# Stepwise substitutions in a nanobody against ribosome-binding factor A

The target was ribosome-binding factor A from a Marinimicrobia bacterium.

Target sequence: MVKLNTKPFARSERVEQQVLKTINQILLKDLDLRKYGFLTFSDVKMTSDLKHANLFYSIINPTKDLKIINKELNLLVPTFRKYLSMSLKLRSTPTLKFIYDDSFEQFQKINELMKKID

Starting nanobody, numbered sequentially rather than by an antibody scheme: DVQLVESGGGLVQPGGSLRLSCAASESISSFGFMAWYRQGPGEQRELVAVILSSEYKLYADSVKGRFTISRDNAKNMVYLLMSNLRPEDTAVYYCNRRSRSPWGQGTQVTVSS

Every structure and every effect on binding described here came from computation, not from experiment.

## Step 1: p.Ser30Trp

In the binder's CDR1, Ser30 rested against Lys21 on a target helix. The p.Ser30Trp variant was predicted to bind better and became the parent, the design on which further substitutions were made. Tryptophan kept that contact and also reached the target's Leu20 and Gln25. Its broad ring probably covered nonpolar surface that serine was too small to reach.

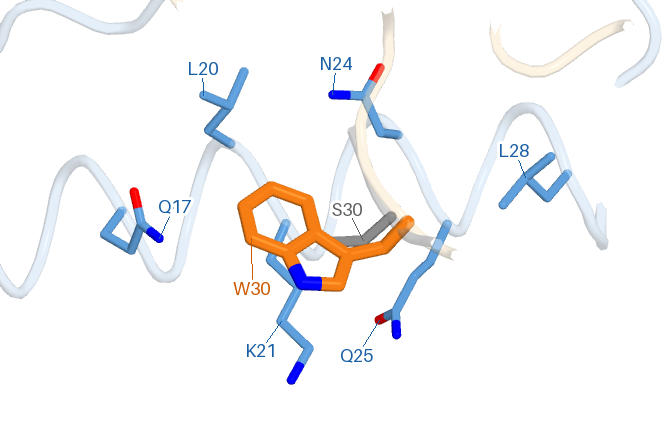
Close-up of p.Ser30Trp near target Leu20, Lys21 and Gln25, with the old binder laid onto the new pose, the old side chain gray, the new one orange and target residues blue. Dashes in these pictures mark polar contacts in a single prediction; the description keeps to bonds found in a majority of the models.

## Step 2: p.Val50Phe

Val50, in the binder's CDR2, nestled against the target's Phe104 and Phe107. The p.Val50Phe substitution likely made a looser binder than the parent and was dropped. The new ring met target Ile60 instead of those phenylalanines, and neighboring binder residues lost contacts too. The space seemed to suit a compact side chain.

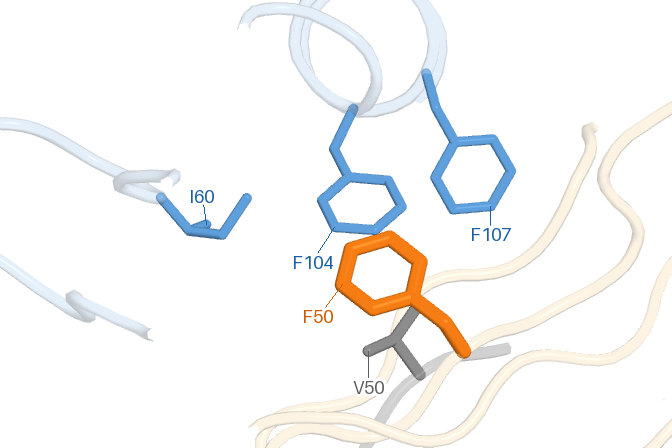
Position 50 with p.Val50Phe, beside target Ile60, Phe104 and Phe107.

## Step 3: p.Leu52Phe

The binder's Leu52 lay against the target's strand residues Phe38 and Ile60. In the model, this CDR2 substitution, p.Leu52Phe, left binding essentially as it was, so leucine stayed. Phenylalanine kept Ile60 and exchanged Phe38 for the target's Thr40 and Phe104, apparently trading one hydrophobic fit for an equivalent one.

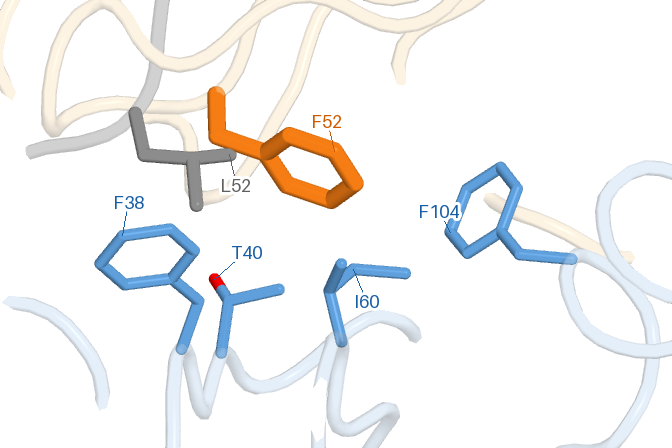
Close-up of p.Leu52Phe among target Phe38, Thr40, Ile60 and Phe104.

## Step 4: p.Phe33Tyr

Phe33, in the binder's CDR1, touched the target's Ser42 and Phe104. Our model suggested that p.Phe33Tyr had little effect on recognition of the target, and it was not retained. Tyrosine made the same contacts, so the shared ring probably did the work while the hydroxyl added little.

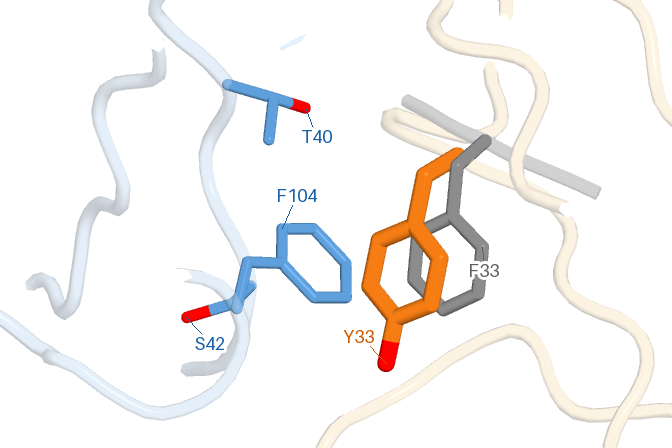
The p.Phe33Tyr substitution with target Thr40, Ser42 and Phe104.

## Step 5: p.Tyr56Lys

The binder's Tyr56, in CDR2, leaned on target Phe38 and Ile60 and hydrogen-bonded to Asn61. The binder with p.Tyr56Lys underperformed the parent in the prediction and was set aside. Lysine held on only to Phe38. A flexible, charged chain was probably a poor replacement for a flat ring with a hydrogen-bonding tip.

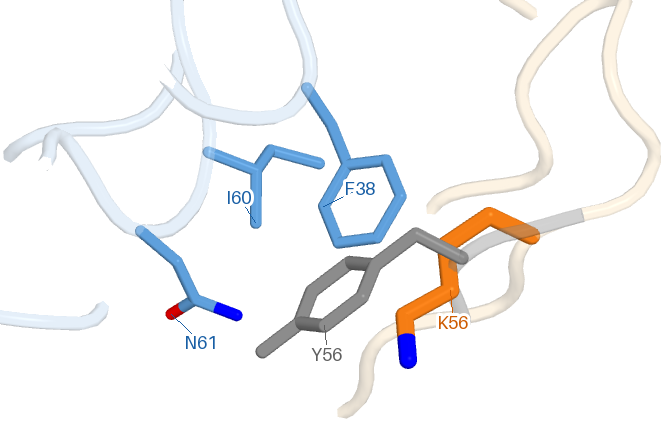
Close-up of p.Tyr56Lys beside target Phe38, Ile60 and Asn61.

## Step 6: p.Trp30Gln

The parent's Trp30 covered Leu20, Lys21 and Gln25 on the target helix. With p.Trp30Gln, predicted binding went sharply down, and tryptophan stayed. The variant could not be placed reliably on the target, so its contacts were unknown. Loss of the large nonpolar face was a plausible cause.

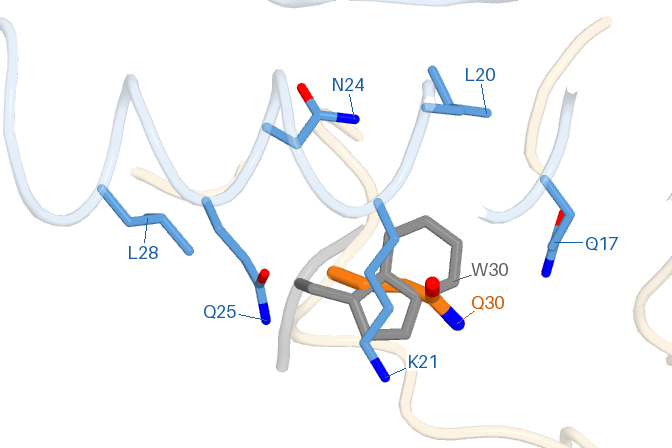
The p.Trp30Gln variant laid onto the earlier design's pose, near target Leu20, Lys21 and Gln25.

## Step 7: p.Trp30Ile

Next, isoleucine replaced the same binder tryptophan, with its contacts to target Leu20, Lys21 and Gln25. The p.Trp30Ile variant was predicted to bind worse and was discarded. The binder shifted, leaving isoleucine against target Gln17 and Lys21, while CDR2 lost contacts. Hydrophobicity alone appeared insufficient here without the breadth of the ring.

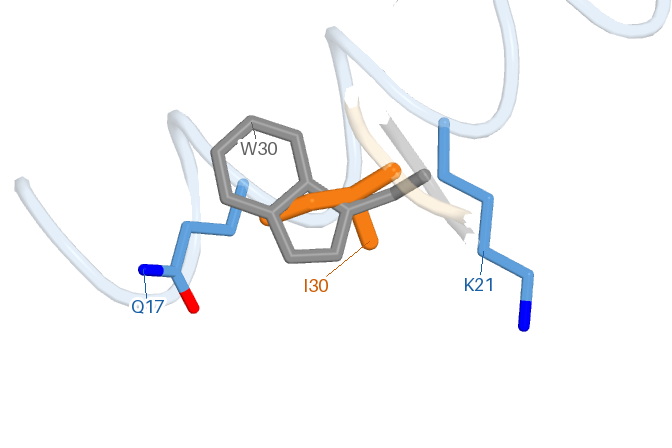
Close-up of p.Trp30Ile with target Gln17 and Lys21, the old binder laid onto the new pose.

## Step 8: p.Tyr59His

Tyr59, in the binder's CDR2, only grazed the target's Phe107. The p.Tyr59His substitution likely made the binder neither tighter nor looser, and the parent was unchanged. Histidine made equally faint contact, suggesting that this position lay at the margin of the interface.

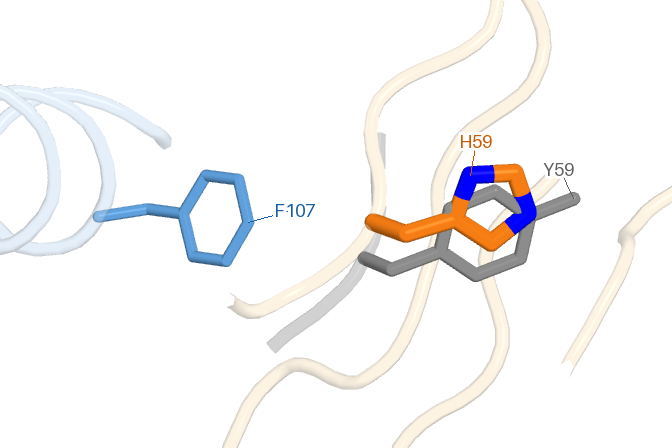
The p.Tyr59His substitution near target Phe107.

## Step 9: p.Leu58Phe

The binder's Leu58 sat against target Ile60 and Phe107. This CDR2 substitution, p.Leu58Phe, strengthened computed binding and joined Trp30 in the new parent. Phenylalanine kept both partners and added the target's Phe38, although binder Tyr56 lost its contacts with target Ile60 and Asn61. The larger ring probably bridged the hydrophobic patch between strands and helix more fully.

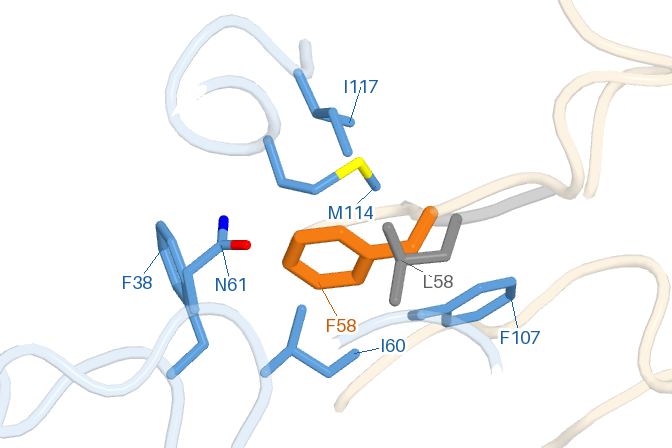
Close-up of p.Leu58Phe with target Phe38, Ile60 and Phe107.

## Step 10: p.Arg100Gln

Arg100, in the binder's CDR3, formed a salt bridge with the target's Asp43. Our model suggested that p.Arg100Gln scarcely affected recognition, and arginine was kept. Glutamine lost the bridge and merely brushed target Asp101 and Ser103. The ion pair may have been worth little because binder Arg98 also engaged Asp43.

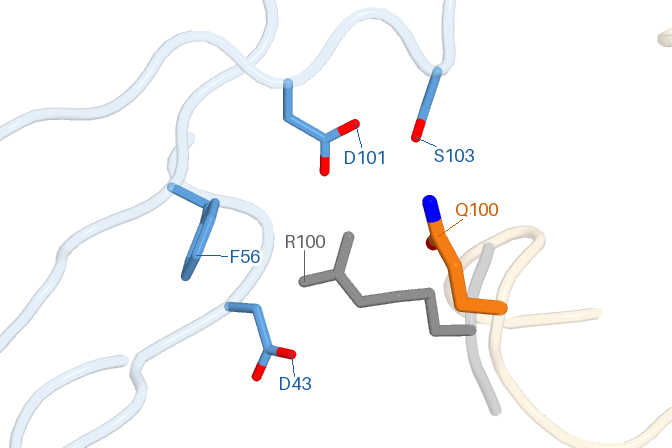
The p.Arg100Gln substitution near target Asp43, Asp101 and Ser103.

## Step 11: p.Gly32Glu

The binder's Gly32, in CDR1, hydrogen-bonded through its backbone to the target's strand residue Thr40. The binder with p.Gly32Glu fell far short of the parent in predicted binding and was rejected. No dependable arrangement of the complex emerged. With the backbone so near the target, there may have been little room for a side chain, particularly a charged one.

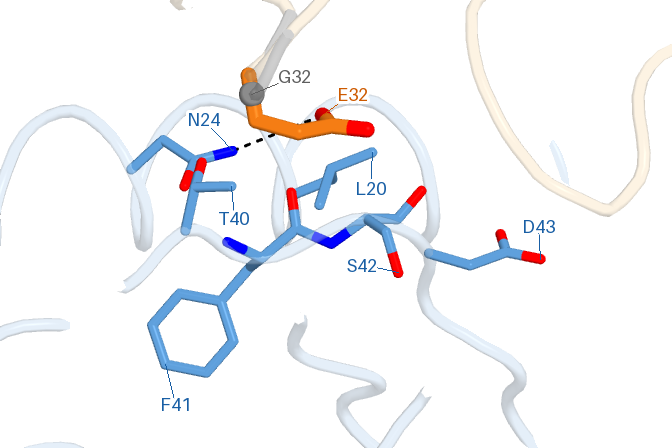
Close-up of p.Gly32Glu with target Leu20, Asn24, Thr40 and Phe41.

## Step 12: p.Arg98Thr

In CDR3, the binder's Arg98 formed a salt bridge with target Asp43 but also lay near the like-charged Lys45. With p.Arg98Thr, predicted binding stayed put, as did the parent. Threonine only skimmed target Ser42. Losing an attraction and a repulsion together may have balanced out.

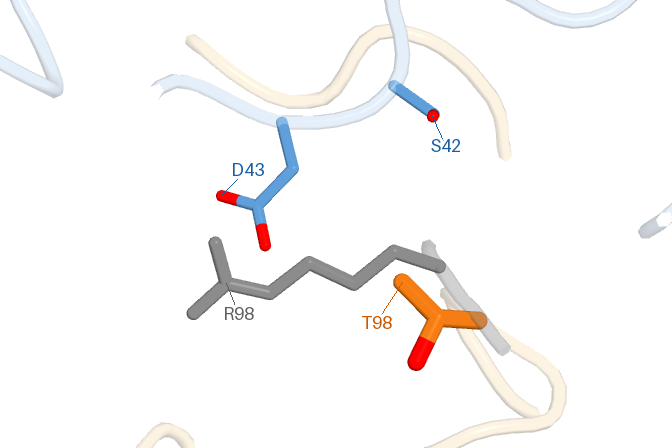
The p.Arg98Thr substitution beside target Ser42 and Asp43.

## Step 13: p.Ser99Lys

Ser99, in the binder's CDR3, hydrogen-bonded to Ser103 in a target loop. The p.Ser99Lys variant was predicted to bind far better and became the parent, carrying Trp30 and Phe58 with it. Lysine lay along target Asp101 and formed a salt bridge with Asp102, while the binder's Phe33 and Leu47 gained contacts with target Ser103 and Gln106, respectively. A long, positive side chain probably complemented this acidic loop as serine could not.

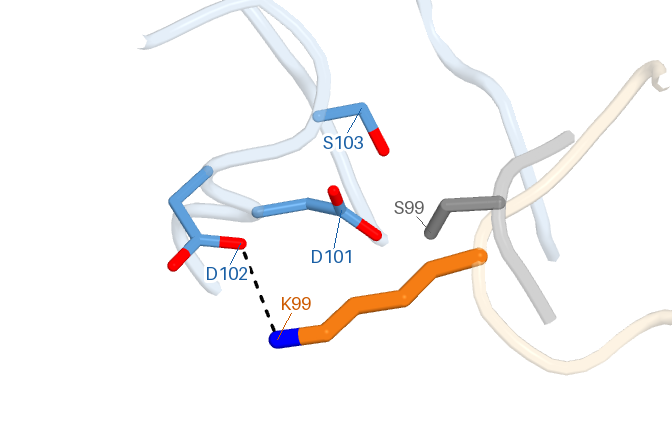
Close-up of p.Ser99Lys with target Asp101, Asp102 and Ser103.

## Step 14: p.Tyr56Lys

In this parent, binder Tyr56 touched target Phe38 and hydrogen-bonded to Arg34. Here p.Tyr56Lys likely made a much looser binder, and it was again dropped. Lysine kept Phe38 but lost the hydrogen bond, and binder Lys99 slipped off target Asp101. As in step 5, both the ring and its hydroxyl were plausibly missed, and a positive charge near Arg34 may have added to the cost.

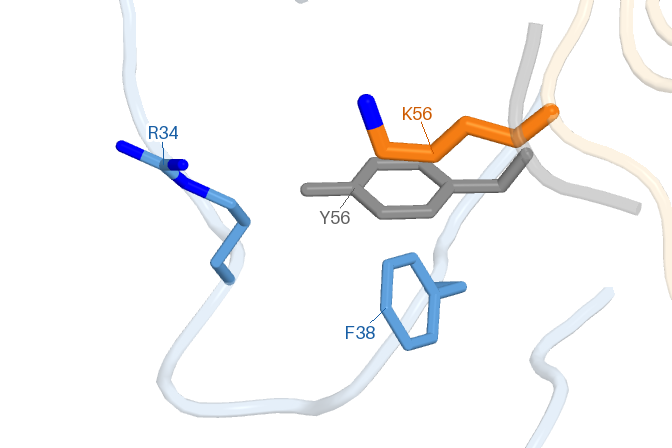
The p.Tyr56Lys substitution with target Arg34 and Phe38.

## Step 15: p.Phe58Leu

The binder's Phe58 spanned target Phe38, Ile60 and Phe107. This CDR2 reversion, p.Phe58Leu, greatly weakened modelled binding, so phenylalanine remained. The binder moved, and leucine touched target Ile60, Phe107 and Gln108 but not Phe38. Together with step 9, this suggested that the ring's reach to Phe38 helped seat the binder.

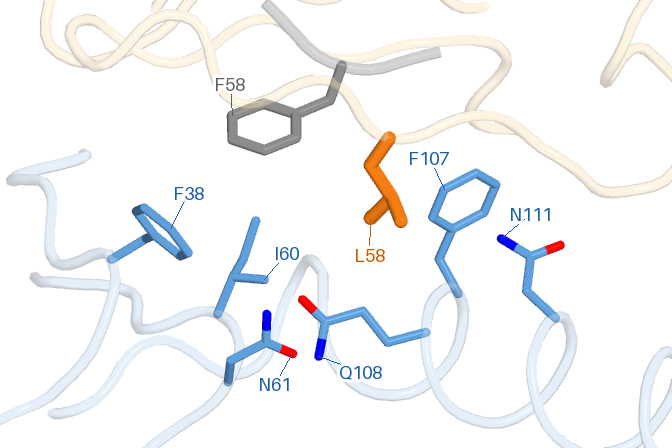
Close-up of p.Phe58Leu with target Phe38, Ile60, Phe107 and Gln108.

## Step 16: p.Ser29Asp

Ser29, in the binder's CDR1, made only glancing contact with the target's Lys21. Our model suggested that p.Ser29Asp left recognition about the same, and it was not adopted. Aspartate did form a salt bridge with Lys21, but at the interface's edge, competition from water probably cancelled the benefit.

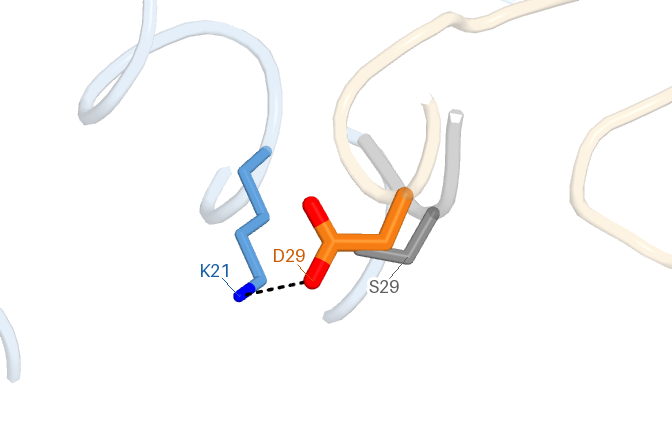
The p.Ser29Asp substitution beside target Lys21.

## Step 17: p.Val50Phe

Binder Val50 still sat against target Phe104 and Phe107. The binder with p.Val50Phe was computed to trail the parent by a wide margin and was discarded. The ring touched target Ile60 and Phe104 but lost Phe107, and the binder shifted, pulling its Leu47 away from target Gln106. As in step 2, excess bulk was the likely problem.

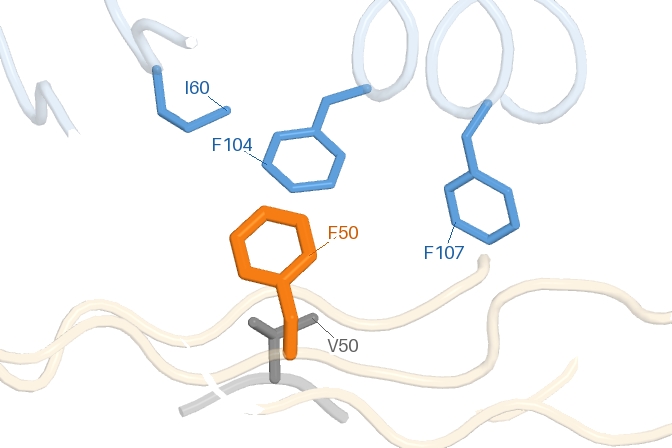
Close-up of p.Val50Phe among target Ile60, Phe104 and Phe107.

## Step 18: p.Ser53Lys

The binder's Ser53, in CDR2, lay just within reach of target Asn24, Leu28 and Thr40. With p.Ser53Lys, predicted binding dropped steeply, and serine was kept. Lysine pressed against Asn24 and Leu28 without forming a salt bridge, and binder Lys99 lost its contact with target Asp101. An unpaired charge beside leucine may have been costly, although the contacts alone did not explain so large a drop.

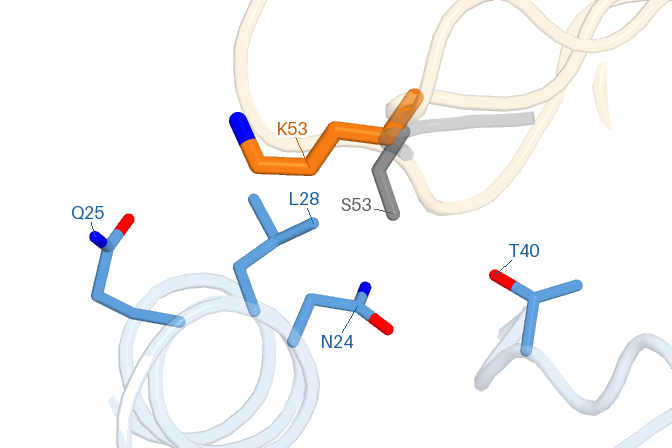
The p.Ser53Lys substitution with target Asn24, Leu28 and Thr40.

## Step 19: p.Gly32Leu

Binder Gly32 still made its backbone hydrogen bond to target Thr40. The p.Gly32Leu variant was predicted to bind far worse and was not kept. Leucine preserved the bond and touched target Leu20, Ile23 and Asn24, but the binder's Phe33 lost target Thr40 and Ser103, and its Leu52 lost Phe104. Since glutamate had also fared badly, bulk here probably disturbed the surrounding fit regardless of charge.

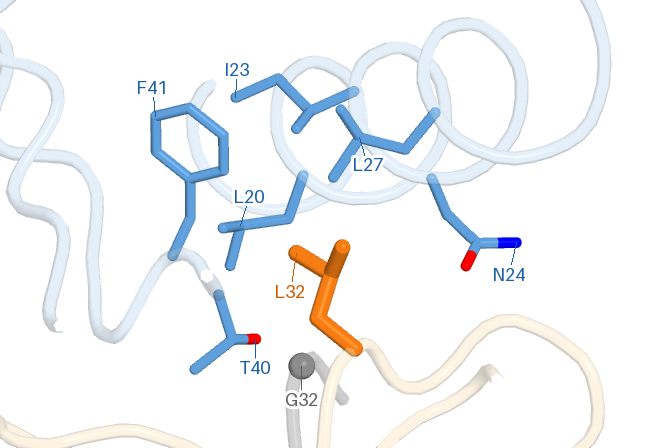
Close-up of p.Gly32Leu with target Leu20, Ile23, Asn24 and Thr40.

## The final design

The best design was the parent from step 13, combining p.Ser30Trp, p.Leu58Phe and p.Ser99Lys. It was predicted to bind far better than the starting nanobody, with a confidently modelled interface.

Final sequence: DVQLVESGGGLVQPGGSLRLSCAASESISWFGFMAWYRQGPGEQRELVAVILSSEYKFYADSVKGRFTISRDNAKNMVYLLMSNLRPEDTAVYYCNRRKRSPWGQGTQVTVSS

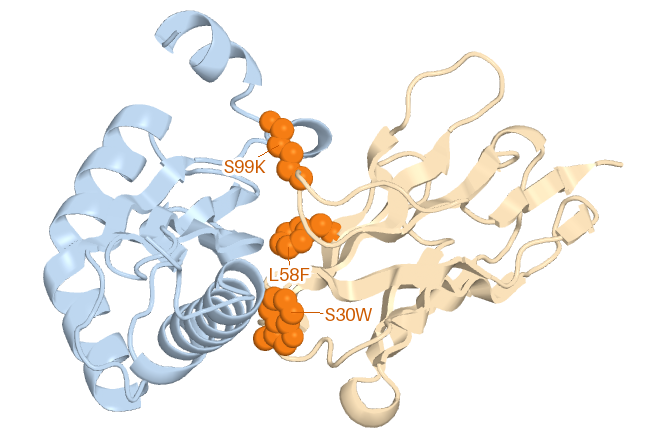
The whole final complex, with the target pale blue, the binder pale orange and side chains that differ from the start shown as orange spheres.

## What the predictions favored for this target

The target's hydrophobic patch of Phe38, Ile60, Phe104 and Phe107 called for nonpolar side chains of well-matched size. The predictions favored phenylalanine at binder position 58, compact valine at 50 and tyrosine at 56, where the hydroxyl could reach a polar partner. Binder position 52 accepted leucine or phenylalanine, and 33 accepted phenylalanine or tyrosine.

On the target helix bearing Leu20 and Lys21, the broad ring of binder Trp30 did best. At the acidic loop holding target Asp101 and Asp102, the preference was for long, positive lysine at binder position 99. Salt bridges from binder positions 29, 98 and 100 mattered little when changed one at a time.

The predictions argued against replacing binder Gly32, whose backbone met target Thr40, against extra bulk at position 50, against shrinking the rings at 30 and 58, and against lysine at 53 or 56.